Minibinder replacements against a PHD-type domain-containing protein

A lysine on one of the target's strands stands out at this site, touched by a glutamate, a tyrosine and a phenylalanine of the starting 65-residue minibinder. The target is a PHD-type domain-containing protein from Microthlaspi erraticum. All structures and binding effects here are computed, and none is measured.

Target sequence: MRSPNSRKPSYVALVEKIELHVEKNEVKVRVLWYYRPNDLYHGRQNFYGERELLLSDRDDVQSVETIEGKCIVHTLDDFMELKCIREHDYYCRFEYKVHSAVYVPERADVYCLCNKAYNPDVLMVECEKCNDWFHSECIGMTDGEVKKLEHYFCSACSSRDEEVNGDEVDDDEVNDVEVAAPKRRRTG

Starting binder sequence: GVRVRAYMRDGVIIIEIDRSSKSREAYFINQELFSSLSPTEDISFPLDQSDEELEALLREARKSQ

Predicted structure:
Amino acid sequence: MRSPNSRKPSYVALVEKIELHVEKNEVKVRVLWYYRPNDLYHGRQNFYGERELLLSDRDDVQSVETIEGKCIVHTLDDFMELKCIREHDYYCRFEYKVHSAVYVPERADVYCLCNKAYNPDVLMVECEKCNDWFHSECIGMTDGEVKKLEHYFCSACSSRDEEVNGDEVDDDEVNDVEVAAPKRRRTG
Amino acid sequence: GVRVRAYMRDGVIIIEIDRSSKSREAYFINQELFSSLSPTEDISFPLDQSDEELEALLREARKSQ
Repeated sequence: MRSPNSRKPSYVALVEKIELHVEKNEVKVRVLWYYRPNDLYHGRQNFYGERELLLSDRDDVQSVETIEGKCIVHTLDDFMELKCIREHDYYCRFEYKVHSAVYVPERADVYCLCNKAYNPDVLMVECEKCNDWFHSECIGMTDGEVKKLEHYFCSACSSRDEEVNGDEVDDDEVNDVEVAAPKRRRTG
Repeated sequence: GVRVRAYMRDGVIIIEIDRSSKSREAYFINQELFSSLSPTEDISFPLDQSDEELEALLREARKSQ
């Protein structure tokens, strides 16, 4: 979402080196650029969060005068544990290697029926049997309904419980009606 | 932890910042901002830095331009 004042958003960079060019009385910084998901060539995937950045291996040299301020790029785990997300808080879980055109890691853990990587901006519920995580929409529920669950068992685990008992061909496989509260952990 | 090394190469003092793979301080850069650097006579940089001291060092280096 663009700012109402139409200014371009600032770039984010990791400073690796400071260069003091004494004879010219210049101070420069050598940086690695972070990419925003919207800057990726083939677009933003659904799992990228609003505060997500990708660290690249594209280096650059900038005048120290171009620095507007400081921010913090957390690991995803640390970001998820923040009590309050501030304007300077971002996270990074993927690096983009520009010269080899690969992401590191090349694969992320995937979840839910949709097999997508975790997006911290979107509510999920944990199945108490298989420990997979499911999006509200993918299981046919609203976020409000999911938040009210005391236990949750996904469709596959509900069906498997009936098969373990040795009974089958029974319409008691009503996975859609057996809802359990999800296991959730408050971030500290 | 932030580790800092300083050395000279080709008449340029280089301060390298070695960070862990954990949460990192980063910086907003405005590439549309451009200004001429002013000459200054003094540039001074300590060798041991915390993240806060590194930010102050960058700020002071900007003033000395």

Each round makes replacements in the working design, meaning the best binder so far.

1. E16F+R19H+F28G. Binder Glu16 forms a salt bridge with target Lys17, binder Arg19 touches target Leu14, and binder Phe28 lies among target residues including Val12, Cys71 and Tyr90. The combination is likely detrimental to binding and is dropped. The model cannot place this variant reliably. Losing the Phe28 ring is a plausible cause, but it is not isolated.

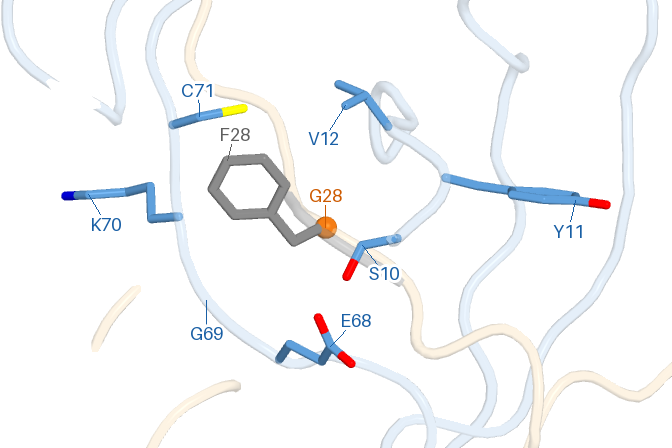
F28G near target Val12, Lys70 and Cys71, with the old side chain gray, the new one orange and target residues blue. Each close-up shows one of several predicted models, with close polar atoms joined by dashes; a bond that most other predictions lack is treated as absent in the text.

2. R24W+F28E+Q31H. Binder Arg24 touches target Leu14 and bonds to the backbone of target Val73, binder Phe28 fills its largely nonpolar site, and binder Gln31 meets target Tyr11. In this variant, predicted binding is weaker than in the working design. Again no dependable arrangement emerges. Burying a charge at position 28 may be costly, though the other replacements could contribute.

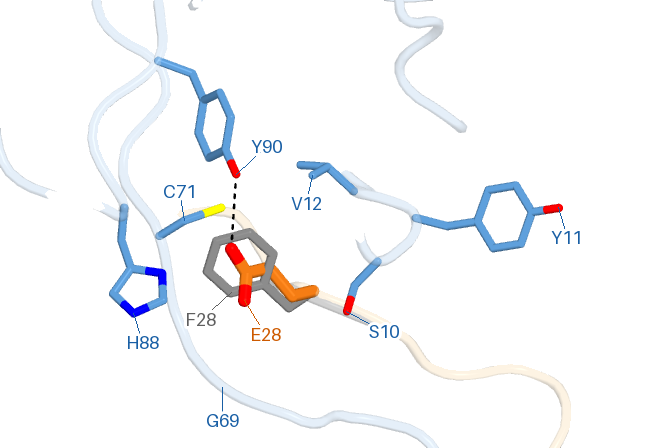
F28E beside target Val12, Cys71 and Tyr90.

3. I14T+R19L+E32R. Binder Ile14 and Arg19 rest on target Lys17 and Leu14 respectively, while binder Glu32 has no lasting contact. Under these replacements, predicted affinity moves upward, and all are carried forward. The binder shifts, its Leu19 reaches target Glu16 as well as Leu14, and its Gly11 gains a backbone hydrogen bond with target Val22. Leucine may suit this patch better than charged arginine, but the credit cannot be divided.

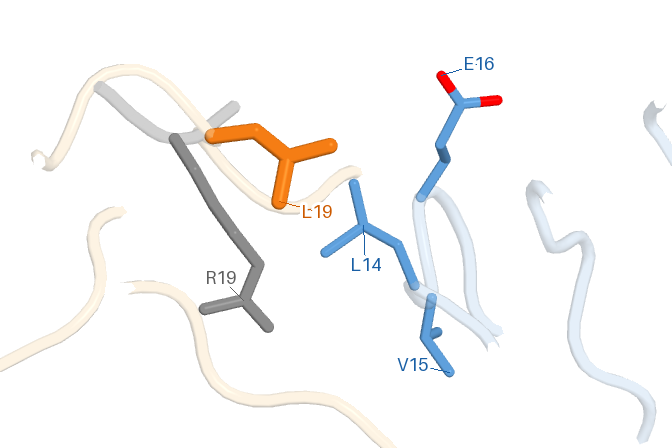
R19L with target Leu14, Val15 and Glu16.

4. Y27V. Binder Tyr27 pairs with the backbone of target Ala13 and lies against target Val15, Ile67 and Lys70. The computed effect on binding is about neutral, so tyrosine stays. Valine keeps the pairing and the nonpolar partners, suggesting that the ring is dispensable, while binder Glu25 loses its salt bridge to target Lys70.

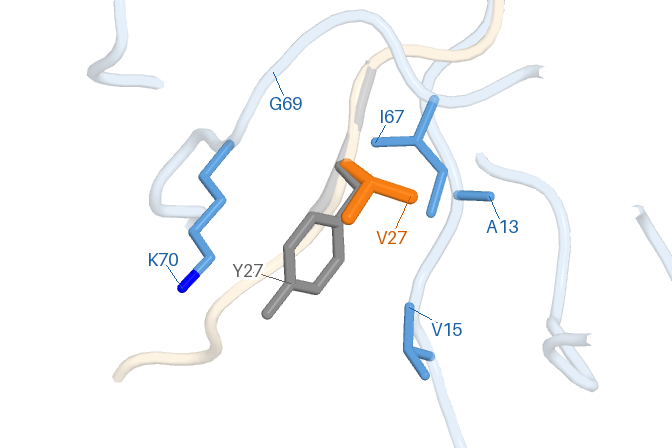
Y27V among target Ala13, Val15, Ile67 and Lys70.

5. A26N+F28Y+P46L. Binder Ala26 touches target Tyr34, binder Phe28 adjoins target Tyr90, and binder Pro46, in the first helix, makes no regular contact. The variant wins on predicted affinity and becomes the working design. In a shifted pose, binder Asn26 hydrogen-bonds to target Tyr34, and binder Tyr28 to target Tyr90 and the Glu87 backbone. Binder Leu46 covers target Ile18, Val64 and Ile67. Either the polar bonds or the added nonpolar burial could be responsible.

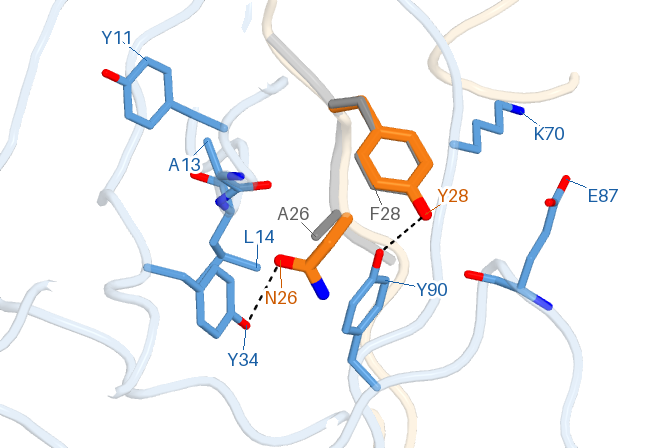
F28Y and A26N with target Tyr34, Glu87 and Tyr90.

6. E16S. Binder Glu16 lies along target Lys17 and pairs with its charge. The replacement is likely detrimental to binding, relative to the working design. Serine only grazes the target, and backbone bonds further along the strand rearrange. The lost salt bridge is the simplest explanation.

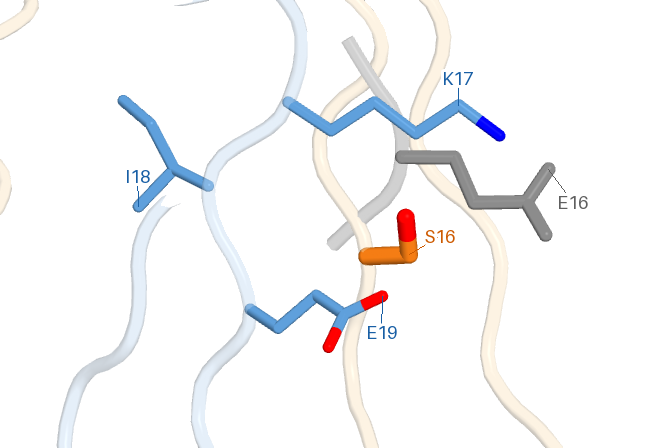
E16S near target Lys17, Ile18 and Glu19, with the old binder laid onto the new pose.

7. F34V. Binder Phe34, in a loop, just brushes target Glu65. In this variant, the modelled association is weaker than in the working design. Valine finds target Tyr11 and Gln62, but the binder shifts and its Asn26, Ile29 and Pro39 each lose contacts. The rearrangement may cost more than the local gain.

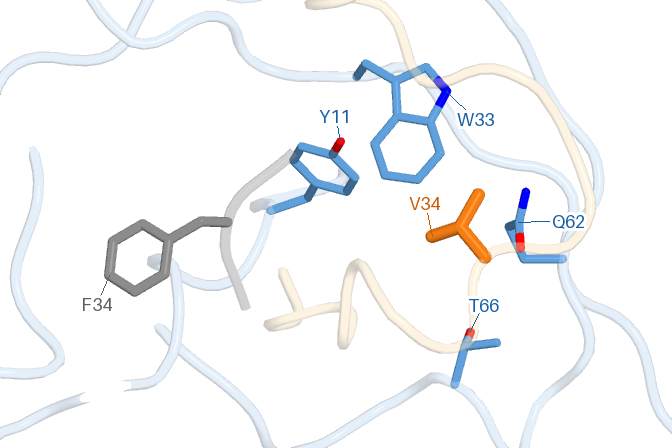
F34V near target Tyr11, Trp33 and Gln62, with the old binder superimposed on the new pose.

8. E25D+P39F+R62H. Binder Glu25 forms a salt bridge with target Lys70, binder Pro39 sits on target Asn25 and Val27, and binder Arg62 skims target Val22. Under this set, predicted affinity moves downward. Aspartate keeps the bridge and phenylalanine keeps proline's partners, but the pose shifts and binder Gly11 and Ile13 lose their existing backbone pairings. That disturbance may explain the loss, with no single replacement identifiable as its source.

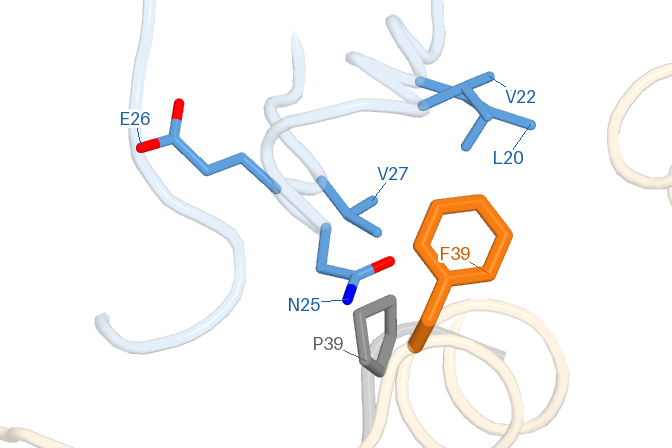
P39F beside target Leu20, Asn25 and Val27.

9. L58I. Binder Leu58, in the second helix, presses against target Leu20. The predicted effect on binding is a reduction. Isoleucine hardly reaches that residue, perhaps because branching nearer the backbone changes the fit.

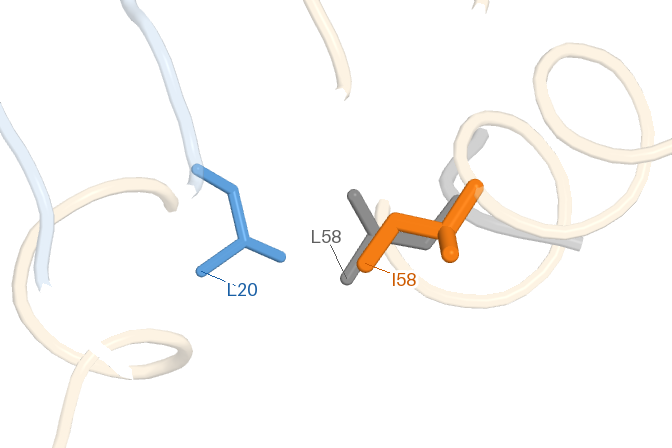
L58I next to target Leu20.

10. N26A. Binder Asn26 hydrogen-bonds to target Tyr34 and touches target Ala13, Leu14, Cys71 and Val73. This reversion roughly ties on predicted affinity, and asparagine stays. Alanine retains the contact with target Tyr34 and the backbone bond to target Cys71. The gain in round 5 therefore probably comes from F28Y, P46L or both.

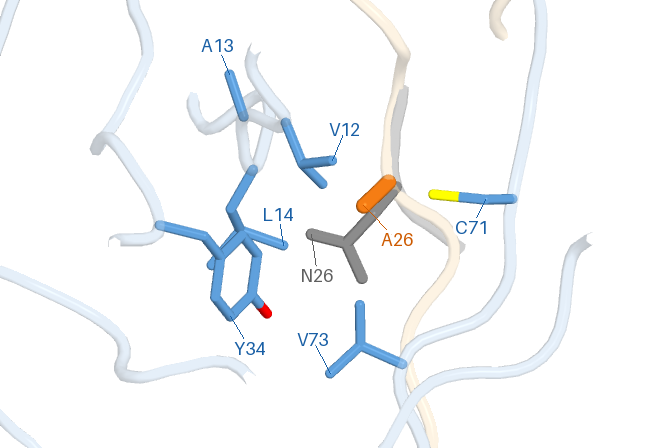
N26A among target Leu14, Tyr34, Cys71 and Val73.

11. K22H. Binder Lys22, in a loop, has only glancing contact with target Thr75 and Asp78. The replacement is likely detrimental to binding. Histidine holds no contact, strand pairing changes, and binder Arg5 and Arg9 approach the like charges of target Lys17 and Arg30. Lysine may offer a useful attraction to target Asp78, though the local evidence is thin.

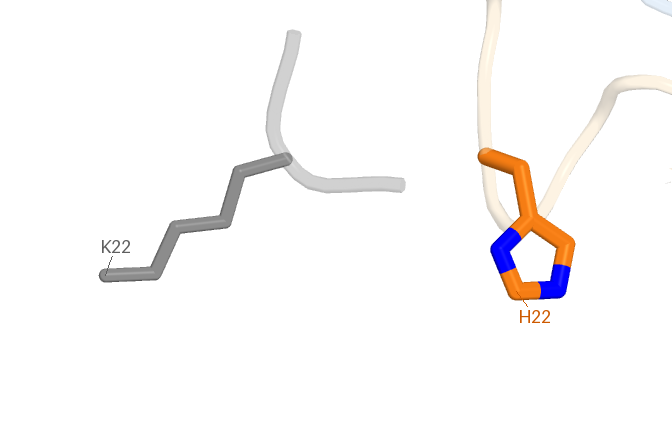
K22H, with the old binder laid onto the new pose and no target residue close enough to draw.

12. L58Q. Binder Leu58 makes a nonpolar contact with target Leu20. In this variant, binding is expected to be weaker than in the working design. Polar glutamine scarcely meets that partner. Together with round 9, this suggests that leucine's shape matters along with its hydrophobicity.

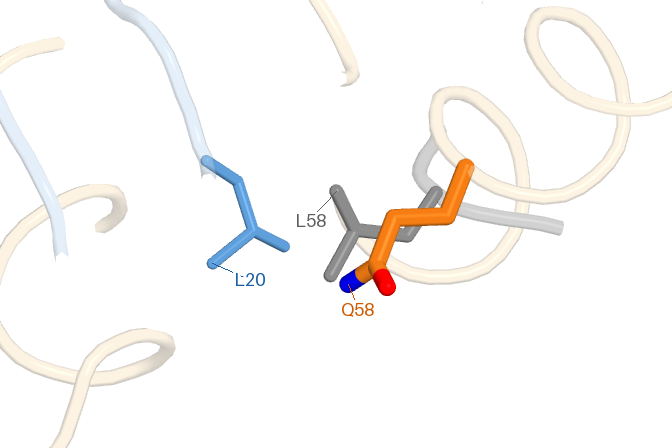
L58Q next to target Leu20.

13. V12R+I15H+Y27W. Binder Val12 touches target Glu19 and His21, binder Ile15 pairs with the backbone of target Ile18, and binder Tyr27 covers target Val15, Ile67 and Lys70. Under these replacements, predicted affinity falls steeply. Binder His15 now pairs with target Leu20, displacing binder Ile13, and binder Arg12 lies by target Glu23 and Lys24. Tryptophan keeps tyrosine's contacts. The slipped strand register is a likely cause, although no replacement is tested alone.

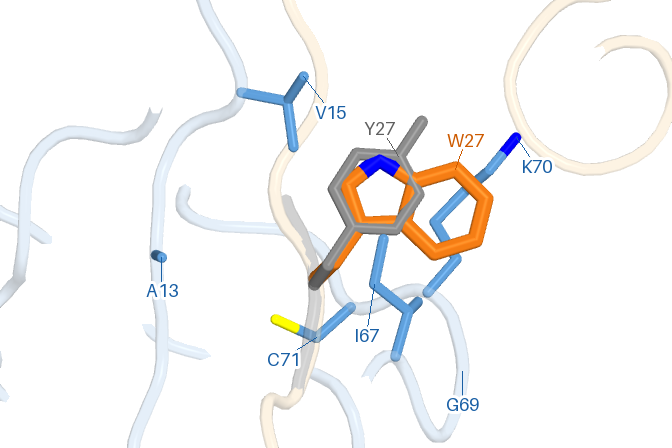
Y27W among target Val15, Ile67, Gly69 and Lys70.

14. N30S. Binder Asn30 makes a backbone hydrogen bond with target Thr66. The computed effect on binding is an improvement, and serine joins the working design. It makes the same bond, so the contacts do not explain the gain.

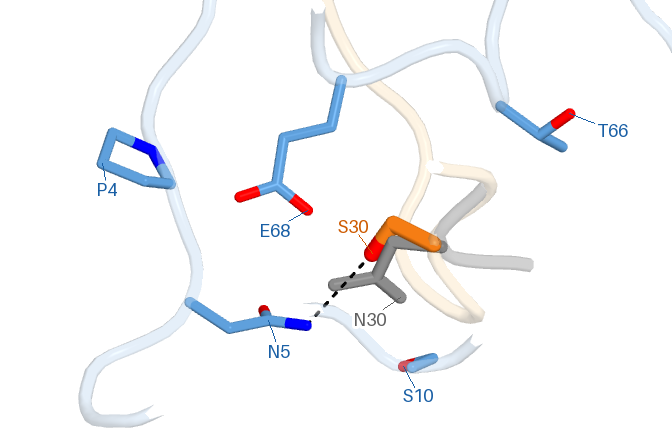
N30S near target Ser10, Thr66 and Glu68.

15. E25L. Binder Glu25 holds a salt bridge with target Lys70. Against the working design, the variant wins on predicted affinity and is kept. Leucine gives up the bridge and gains a backbone hydrogen bond with target Val15. Aspartate also makes that bond in the losing combination of round 8, so the benefit may partly lie in no longer having to strip water from a charged group.

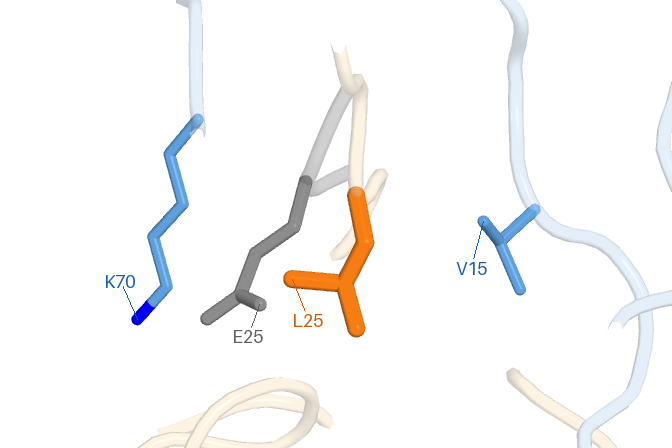
E25L with target Val15 and Lys70.

16. Y27V. Binder Tyr27 still touches target Val15, Ile67 and Lys70, now in a binder carrying Leu25 and Ser30. The replacement is likely beneficial for binding and is carried forward. Valine leaves target Lys70, binder Leu25 settles against target Val15 and Lys70, and binder Ile43 reaches target Ile18. The smaller side chain may make room for leucine, which would explain the tie in round 4, where binder position 25 holds glutamate.

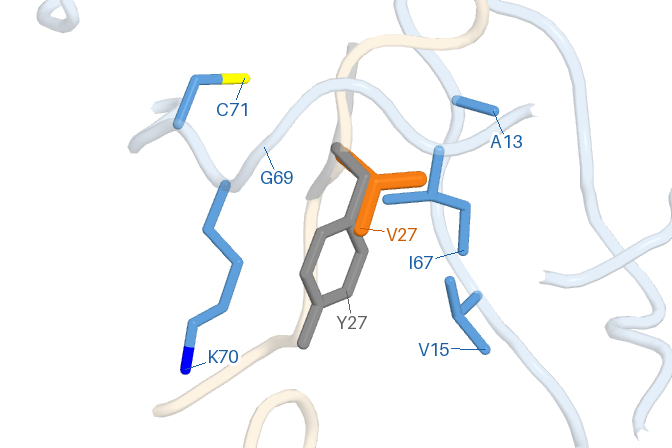
Y27V beside target Ala13, Val15, Ile67 and Lys70.

17. F45M. Binder Phe45 leans on target Lys70 and hydrogen-bonds to it through its own backbone. The predicted effect is about neutral, and phenylalanine stays. Methionine keeps the hydrogen bond without the packing, so the ring seems to add little.

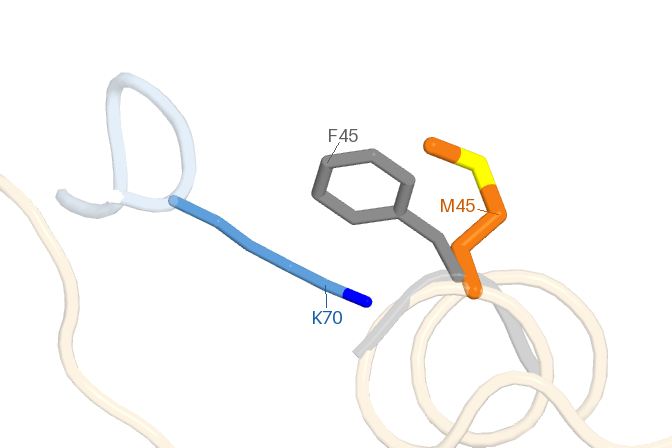
F45M next to target Lys70.

The best design overall comes from round 16. It carries I14T+R19L+E25L+A26N+Y27V+F28Y+N30S+E32R+P46L and is predicted to bind far better than the start.

Final binder sequence: GVRVRAYMRDGVITIEIDLSSKSRLNVYISQRLFSSLSPTEDISFLLDQSDEELEALLREARKSQ

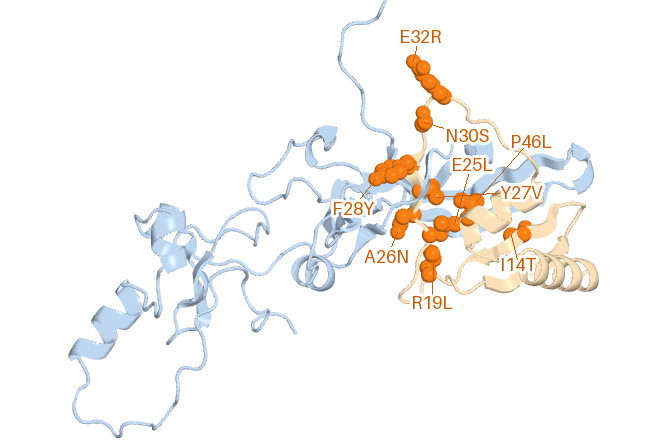
The final complex, with the target pale blue, the binder pale orange and side chains that differ from the start as orange spheres.

The predictions favor a binder that pairs backbone to backbone with the target along binder positions 11 to 17 and 25 to 30. On the first stretch, they favor glutamate at 16, opposite target Lys17. On the second, they favor leucine at 25 together with compact valine at 27, near target Val15, and serine at 30. An aromatic ring at 28 appears suited to the site by target Tyr90, though it is only tested in combinations, as are the leucines at 19 and 46. Binder position 58 does best with leucine, facing target Leu20, and the loops with Lys22 and Phe34 retained. Position 26 accepts alanine or asparagine, and 45 accepts phenylalanine or methionine.

The predictions argue against removing the charge at binder position 16 and, less directly, against glycine or glutamate at 28 and combinations that push the strand out of register. A salt bridge is not always worth keeping: at position 25, modelled binding improves when a nonpolar side chain takes its place.